Client: This site on a Bacillaceae acyl-CoA thioester hydrolase mixes hydrophobic strands with lysines, arginines and a glutamate. How can an antibody cover the greasy part while satisfying the charges?

Target: MDVKVRVAETDMLGHVNNSSYFIYMEETRLDFLQKLGMEVHSDDYMIVLASAKCDFVRQGYYGQTLEINTIVKRIGRTSFTLVNEISDKESGDLIANGEVIIVYFDIAKQKPAELPESFKAPLQEHLDPA

Starting Fv: VH: EVQLVESGGGLVQPGGSLRLSCAASGFTVSSYIMHWVRQAPGKGLEWVGALLQGGETFYNSNLKSRFTISRDTSKNTVYLQMNSLRAEDTAVYYCARMEDDGSGIRLAYWGQGTLVTVSS VL: DIQMTQSPSSLSASVGDRVTITCRASESVDNEVSWYQQKPGKAPKLLIYNANKLQSGVPSRFSGSGSGTDFTLTISSLQPEDFATYYCKQGDFGSITFGQGTKVEIK

Modelled complex:
């Protein structure tokens, strides 16, 4: 997924705010899950963000196009871990690296539920081989 | 260095309330998923609950109505509020930090525990 | 809830022995099992996670195996410092359960 950096996402020096990277990761995550056929919210189940981390490696700048790659790092019984590698599309330089833990939650029972096989299989196709 | 120190344990009457603290150093509690685990004297380990990074909580279903996990980020401390205490709640209470560094999810860091005794 | 049943509940062994402890889940937990060592008066210490991955700093004589419902912790050559109680655990969130424990005693 590509993101073009806007002025509102930068500080007075044209540097991307750290908080903006979390927004880029969230948008990319929702797009990724939608493409896998997973609804972020339904009447029966919901996706809960259990943890989010981001390492800021290099400065991002106004006018850059950022390339965000999503990697499935782990698939558990009721949760999975995604990594977002954020790079400058033009140079290939790593800008930021994010990691999130997502929980599949049963609304009626108010607890985590087992990931459906229909969801595990697409996640497996994106699992980091190394 | 990562350290977790539980406190606030002691003797309490049945039906009473007690708040345990887990003071953290070497990391920010709001950046990790934090757990409470208890152990009755001479017995095994029992999971109490978890506080997710975003503030959501999950509990052992047998304890949910009486126990509440929270945090105060300004004090870098996780709390366990225990209400309507019973003799069976007598245990050492541990806090633990969940790890995920790409290898897998695990409870790698534990405090030394604080003893709660519920007795007349 | 998923139940974790450990076997045996206790055992006695000599230094140098191979020790095997098993844990059975009441339903499949994939590979979401971890193993902990606890010495008297101390907090649990993580040994193995994801069924077979060795935690950093844990001696290589400890190993884990299994998937689905049946899991095993093995100590290849028992040392004096391995006298302890061992617990298996399933789950990451909301449905975490421990086995009842296996006490390992030196003969």
């Amino acid at each position: 997924m590509d993101v073009k950096v806007r002025v509102a996402e930068t500080d007075m020096l044209g540097h991307v705010n750290n908080s903006s990277y979390f927004i880029y990761m969230e948008e990319t995550r929702l797009d990724f899950l939608q493409k896998l056929g997973m609804e972020v919210h339904s009447d029966d189940y919901m996706i809960v963000l259990a943890s989010a981390k981001c390492d800021f490696v290099r400065q991002g700048y106004y006018g850059q196009t950022l390339e965000i790659n999503t990697i499935v790092k782990r698939i558990g019984r009721t949760s999975f871990t995604l990594v977002n590698e954020i790079s400058d599309k033009e140079s290939g330089d790593l800008i930021a690296n994010g990691e999130v833990i997502i929980v599949y939650f049963d609304i009626a029972k108010q607890k985590p539920a087992e990931l459906p096989e229909s969801f595990k299989a697409p996640l497996q196709e994106h699992l980091d081989p190394a | 260095e990562v350290q977790l120190v539980e406190s606030g344990g002691g003797l309490v009457q049945p039906g009473g309330s007690l708040r345990l603290s887990c003071a953290a150093s070497g990391f920010t509690v709001s950046s990790y998923i934090m757990h409470w685990v208890r152990q009755a004297p001479g017995k095994g380990l029992e999971w109490v609950g978890a506080l997710l990074q975003g503030g959501e909580t999950f509990y052992n279903s047998n304890l949910k109505s009486r126990f509440t996990i929270s945090r105060d980020t300004s004090k870098n401390t996780v709390y366990l509020q225990m209400n309507s205490l019973r003799a069976e709640d007598t245990a050492v209470y541990y806090c633990a930090r969940m790890e995920d560094d790409g290898s897998g999810i695990r409870l790698a860091y534990w405090g030394q525990g604080t003893l709660v005794t519920v007795s007349s | 809830d998923i139940q974790m049943t450990q076997s045996p509940s206790s055992l006695s062994a000599s230094v140098g022995d191979r020790v095997t402890i098993t844990c059975r889940a009441s339903e499949s937990v994939d590979n979401e099992v971890s193993w902990y060592q606890q010495k008297p008066g101390k907090a649990p210490k993580l040994l193995i996670y994801n069924a077979n991955k060795l935690q950093s700093g844990v001696p290589s004589r400890f190993s884990g195996s299994g998937s689905g419902t049946d899991f095993t912790l093995t100590i290849s050559s028992l040392q004096p410092e391995d006298f302890a109680t061992y617990y298996c655990k399933q789950g990451d969130f909301g449905s975490i359960t421990f086995g009842q424990g296996t006490k390992v005693e030196i003969k």

Consultant: Every structure and binding effect here is a computed judgment, not a measurement. Numbering is sequential along each chain. Antibody residues carry VH or VL; all others are the target's. Each step is compared with the template, the best design so far.

Client: Are VL Glu32Ile, Ala51Ser and Ser95Leu together likely to harm binding?

Consultant: No, likely neutral, so the template stays. VL Glu32, in CDR-L1, gives up its salt bridge to Arg74 and hydrogen bond to Arg77. VL Leu95 rests against Thr78 instead of bonding to Arg77, and VL 51 remains out of contact. A new VL Glu27 salt bridge to Arg77 may compensate.

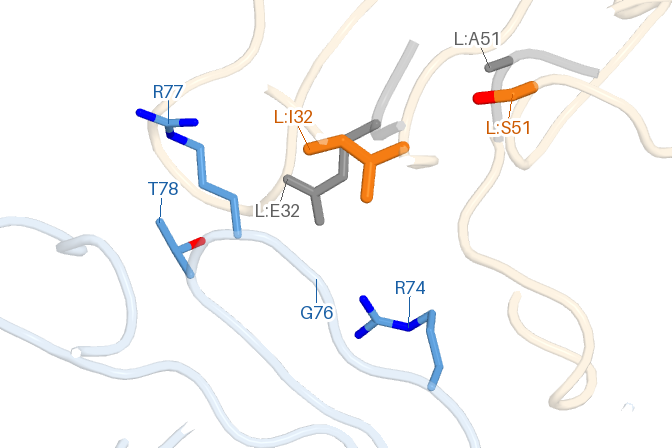
VL Glu32Ile and Ala51Ser with Arg74, Gly76, Arg77 and Thr78 (old side chains gray, new orange, target blue). In every panel, a dashed line is a polar contact in that particular model; only those that persist from model to model count as bonds in the text.

Client: Say whether VH Leu52Ile raises predicted binding.

Consultant: It doesn't; it lowers it sharply. VH Leu52, in CDR-H2, lies against Ala50, and the variant has no reliable placement. Branching nearer the backbone may fit poorly in this template.

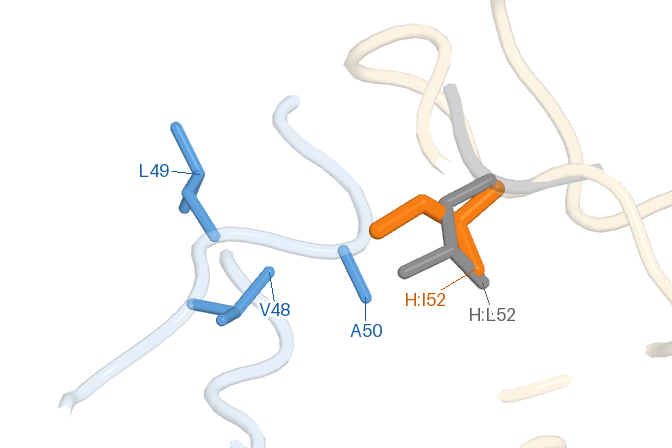
VH Leu52Ile overlaid on the earlier pose, with Val48, Leu49 and Ala50.

Client: Is binding lost with VH Ile33Val, Glu56Asn and Gly104Ser plus VL Glu32Asp?

Consultant: No, a large gain is predicted, and this becomes the template. VH Val33 and Asn56 keep the contacts with Ala50 and Val48, VH Ser104 grazes Arg74, and the shorter VL Asp32 lets go of the target. New hydrogen bonds join VH Gly102 to Glu99 and VL Asp92 to Thr78. The loops may settle better, but no single swap can be credited.

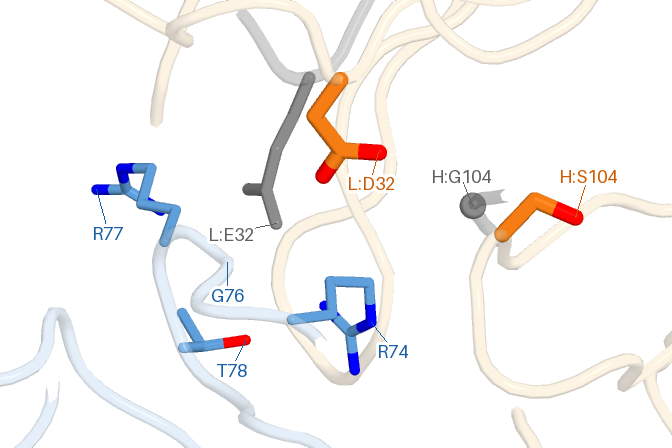
VL Glu32Asp and VH Gly104Ser with Arg74, Gly76, Arg77 and Thr78.

Client: Claim: VH Gln53Ile, Phe58Leu, Met98Val and Gly102Arg together beat the template. Agree?

Consultant: Disagree; predicted binding is far worse, with no dependable pose. VH Met98 only brushes Ile101, but the swaps also remove VH Gln53, which bonds to the Ala52 backbone, and the VH Phe58 ring covering Val48, Val103, Phe105 and Pro112. Arginine may also crowd the space VH Gly102 occupies.

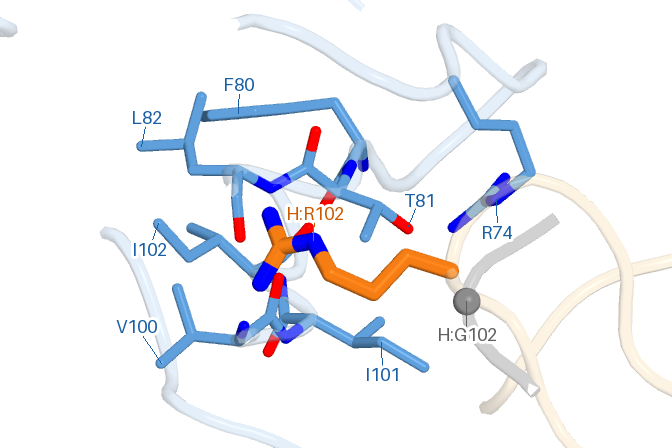
VH Gly102Arg overlaid on the earlier pose, with Arg74, Thr81, Ile101 and neighbors.

Client: Are VH Leu52Met, Asp101Tyr and Ser103Pro with VL Phe93Ile likely to be harmful?

Consultant: Yes, likely very harmful; the complex is no longer placed convincingly. In the template, VL Phe93 of CDR-L3 covers Ala50, Ser79, Ile101 and Val103, which isoleucine may not span. The other swaps alter an Ala50 contact and two light CDR-H3 contacts near Lys73, so blame is uncertain.

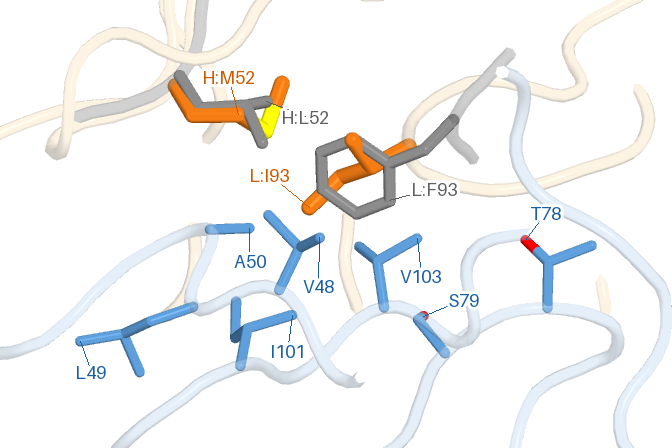
VL Phe93Ile and VH Leu52Met with Ala50, Ile101, Val103 and neighbors.

Client: Say whether VL Phe93Tyr raises binding.

Consultant: It doesn't; the prediction falls steeply. The ring keeps Ala50, Ile101 and Val103 but loses Ser79, while CDR-H3 drops contacts with Lys53 and Arg74. Only a hydroxyl is added, suggesting this largely nonpolar patch accommodates it poorly.

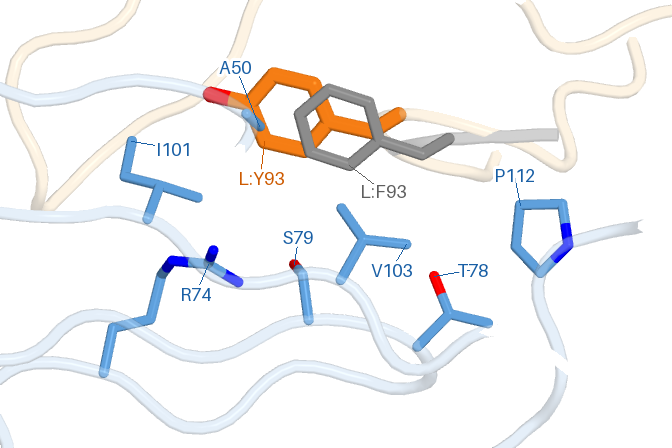
VL Phe93Tyr with Ala50, Ser79, Ile101, Val103 and neighbors.

Client: Is binding lost with VH Gln53Gly plus VL Gly94Met and Ser95Pro?

Consultant: Yes, predicted binding declines heavily, leaving no trustworthy pose. VH Gln53 pairs backbone to backbone with Ala50 and lies against Ser51; glycine could loosen that arrangement. The VL positions merely skim Pro112 and Arg77, but bulk and proline could reshape CDR-L3.

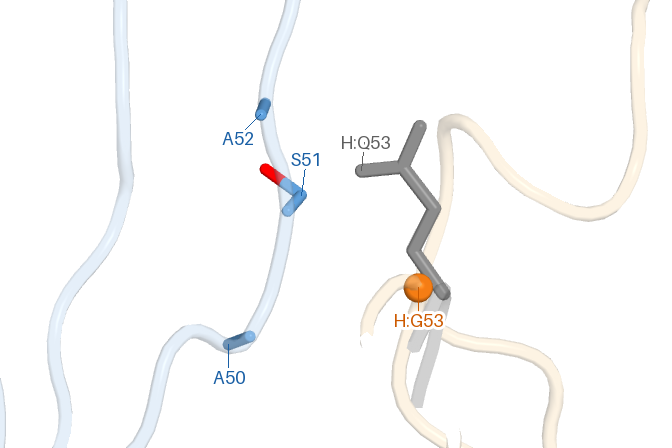
VH Gln53Gly with Ala50, Ser51 and Ala52.

Client: Claim: VH Gly102Phe with VL Glu27Asp, Asp30Ser and Asp92Gly binds better. Agree?

Consultant: Disagree; it is predicted to bind much worse, and its position is unresolved. VL Glu27 sits near Glu114, and VL Asp30 hardly reaches Lys120. Likelier causes are a ring where VH Gly102 approaches Glu99, or losing the VL Asp92 carboxylate, which pairs with Arg74 and bonds to Thr78 and Ser79.

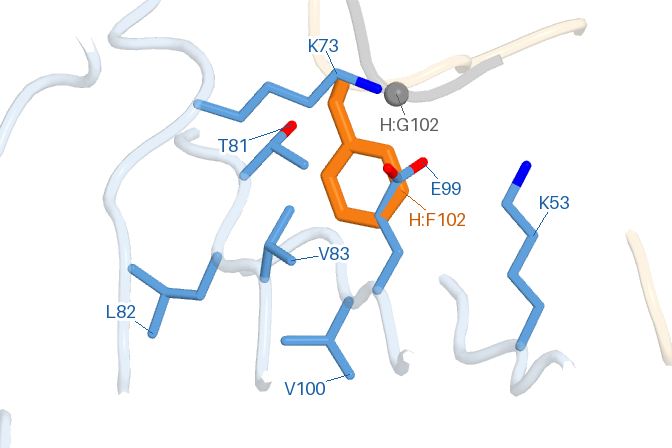
VH Gly102Phe overlaid on the earlier pose, with Lys73, Thr81, Glu99 and neighbors.

Client: Are VH Val33Phe and Gly102Thr with VL Glu27Asp and Asp92Leu likely to hurt?

Consultant: Yes, likely severely, with no credible pose. Leucine cannot replace the salt bridge to Arg74, and phenylalanine may be too large against Ala50. VH Gly102 and VL Asp92 again change together, alongside VL Glu27, so their effects cannot be separated.

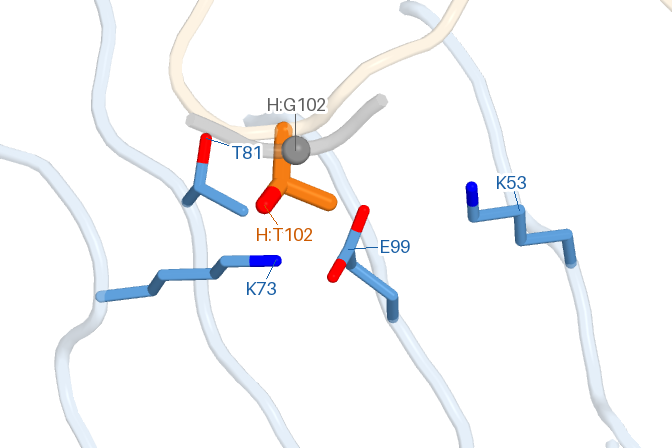
VH Gly102Thr overlaid on the earlier pose, with Lys53, Lys73, Thr81 and Glu99.

Client: Say whether VH Phe58Trp and Asp101Thr with VL Phe93Met and Gly94Asp raise binding.

Consultant: They don't; they lower it greatly in the prediction. VL Asp94 gains a salt bridge to Arg77, but VL Met93 retains only Val103, VH Trp58 loses Val48 and Val103, and VH Thr101 makes no lasting contact. The new charge pair apparently cannot offset the thinner packing and lost CDR-H3 hydrogen bonds.

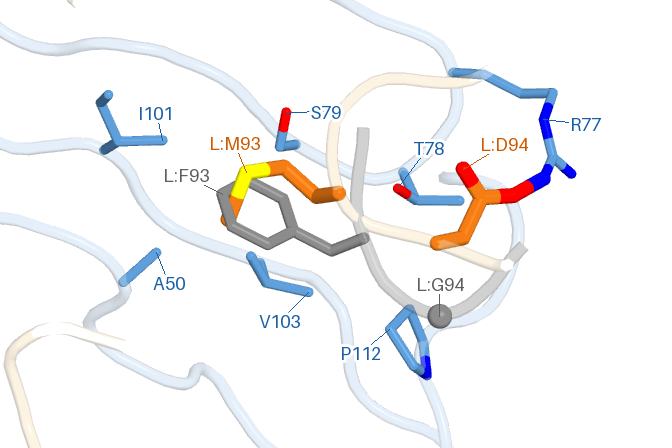
VL Phe93Met and Gly94Asp with Arg77, Val103, Pro112 and neighbors.

Client: Is binding lost with VH Leu107Phe?

Consultant: No, it's predicted to improve, giving a new template. Neither side chain at this CDR-H3 position holds a target contact, so the effect is presumably indirect, perhaps through loop support. VH Gly102 gains a hydrogen bond to Arg74, and VL Asp92 bonds to the Arg77 and Thr78 backbone, although some CDR-H3 packing disappears.

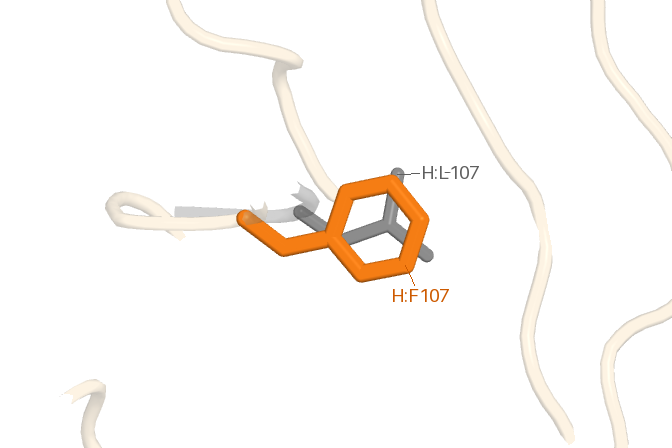
VH Leu107Phe, with no target residue close enough to draw.

Client: Claim: VH Leu52Ile with VL Val29Ile and Gln55Glu beats the template. Agree?

Consultant: Agree, it is predicted to bind better, and all three carry forward. VH Ile52 still meets Ala50, neither VL position engages the target, and VH Asp101 now forms a salt bridge with Lys73. Leu52Ile alone fares badly in the starting design, so its effect seems to depend on context; the contacts don't show why.

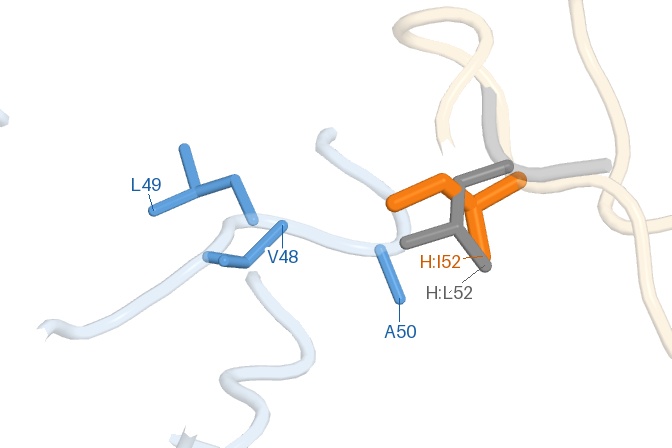
VH Leu52Ile with Val48, Leu49 and Ala50.

Client: Are VH Phe58Ser, Asp101Leu, Gly102Asp and Ile105Ala likely to be harmful?

Consultant: Yes, likely by a wide margin, and no firm pose emerges. The swaps remove the ring on Phe105 and Pro112, the charge facing Lys73 and the bulk against Arg74. They also put an acid where glycine bonds to Glu99, inviting repulsion.

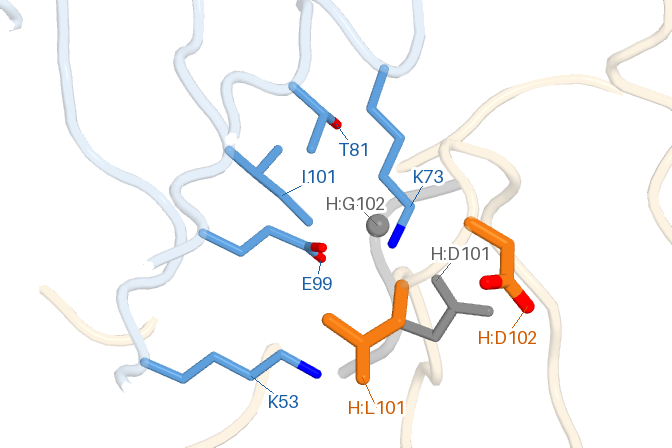
VH Asp101Leu and Gly102Asp overlaid on the earlier pose, with Lys73, Glu99 and neighbors.

Client: Say whether VH Asp101Thr alone raises binding.

Consultant: It doesn't; predicted binding drops a long way. Threonine loses the Lys73 salt bridge and only grazes Lys53 and Glu99, while its neighbors lose hydrogen bonds to Lys53 and Arg74. The aspartate appears to anchor the loop, outweighing any repulsion from Glu99.

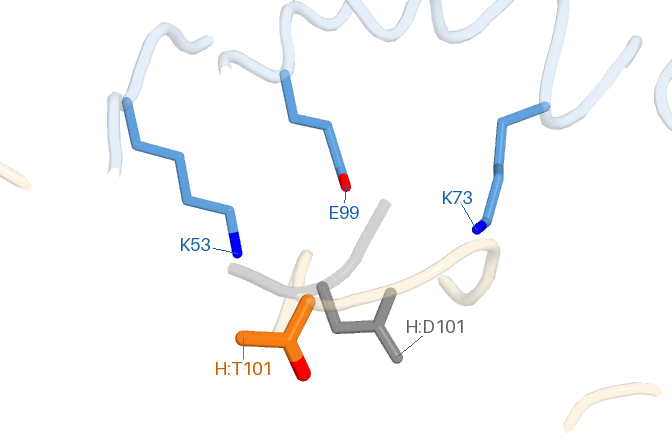
VH Asp101Thr with Lys53, Lys73 and Glu99.

Client: Is binding lost with VH Asp101Val, Ser104Gly and Ile105Val plus VL Asp92Gly?

Consultant: Yes, a major decline is predicted, with the pose uncertain. The acids pairing with Lys73 and Arg74 both vanish, which probably matters more than trimming the two VH side chains beside Arg74.

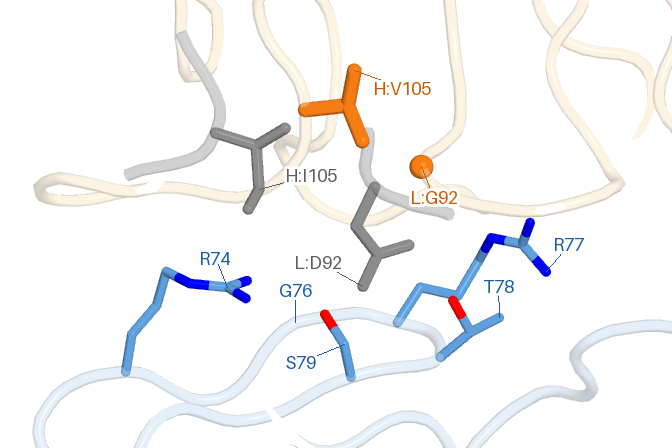
VL Asp92Gly and VH Ile105Val with Arg74, Thr78, Ser79 and neighbors.

Client: Claim: VH Asn56Thr and Asp101Arg with VL Phe93Ala make a better binder. Agree?

Consultant: Disagree; the prediction is far worse. VH Arg101 pairs with Asp55 in place of the bridge to Lys73, and VH Gly102 loses its bonds to Arg74 and Thr81. VL Ala93 scarcely reaches Ala50 and Val103, probably leaving the hydrophobic patch underfilled. VH Thr56 loses a faint Val48 contact.

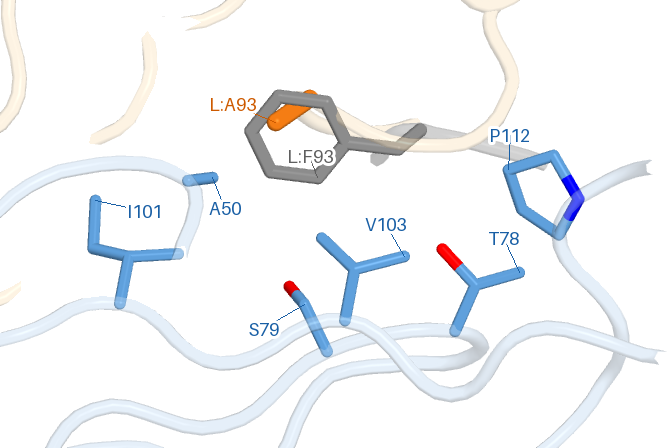
VL Phe93Ala with Ala50, Ser79, Ile101, Val103 and neighbors.

Client: Which design is best overall?

Consultant: The one carrying VH Ile33Val, Leu52Ile, Glu56Asn, Gly104Ser and Leu107Phe with VL Val29Ile, Glu32Asp and Gln55Glu. Its predicted binding is far better than the start's, and its interface is confidently modelled.

Final Fv: VH: EVQLVESGGGLVQPGGSLRLSCAASGFTVSSYVMHWVRQAPGKGLEWVGALIQGGNTFYNSNLKSRFTISRDTSKNTVYLQMNSLRAEDTAVYYCARMEDDGSSIRFAYWGQGTLVTVSS VL: DIQMTQSPSSLSASVGDRVTITCRASESIDNDVSWYQQKPGKAPKLLIYNANKLESGVPSRFSGSGSGTDFTLTISSLQPEDFATYYCKQGDFGSITFGQGTKVEIK

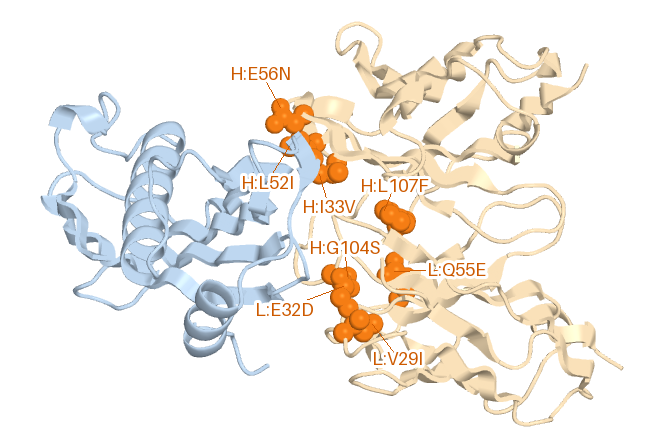
The final complex, target pale blue and binder pale orange, with side chains differing from the start as orange spheres.

Client: What does this target want from a binder?

Consultant: The predictions favor hydrophobic packing bordered by well-placed acids. Single swaps give the clearest evidence: phenylalanine at VL 93 over Ala50, Ile101 and Val103, aspartate at VH 101 facing Lys73, and phenylalanine at VH 107, away from the target.

Contacts and combined swaps more tentatively favor VL Asp92 for Arg74 and the Arg77 to Ser79 stretch, VH Phe58 over Val103, Phe105 and Pro112, VH Gln53 along the Ala50 strand, and aliphatic side chains at VH 33 and 52. Glycine at VH 102 appears to let the backbone reach Arg74, Thr81 and Glu99, while VH Asp100 and VL Glu27 pair with Lys53 and Arg77.

The predictions argue against adding a hydroxyl to VL Phe93 or neutralizing VH Asp101 and, less certainly, against shrinking either contacting phenylalanine, removing the VL Asp92 charge or giving VH 102 a side chain.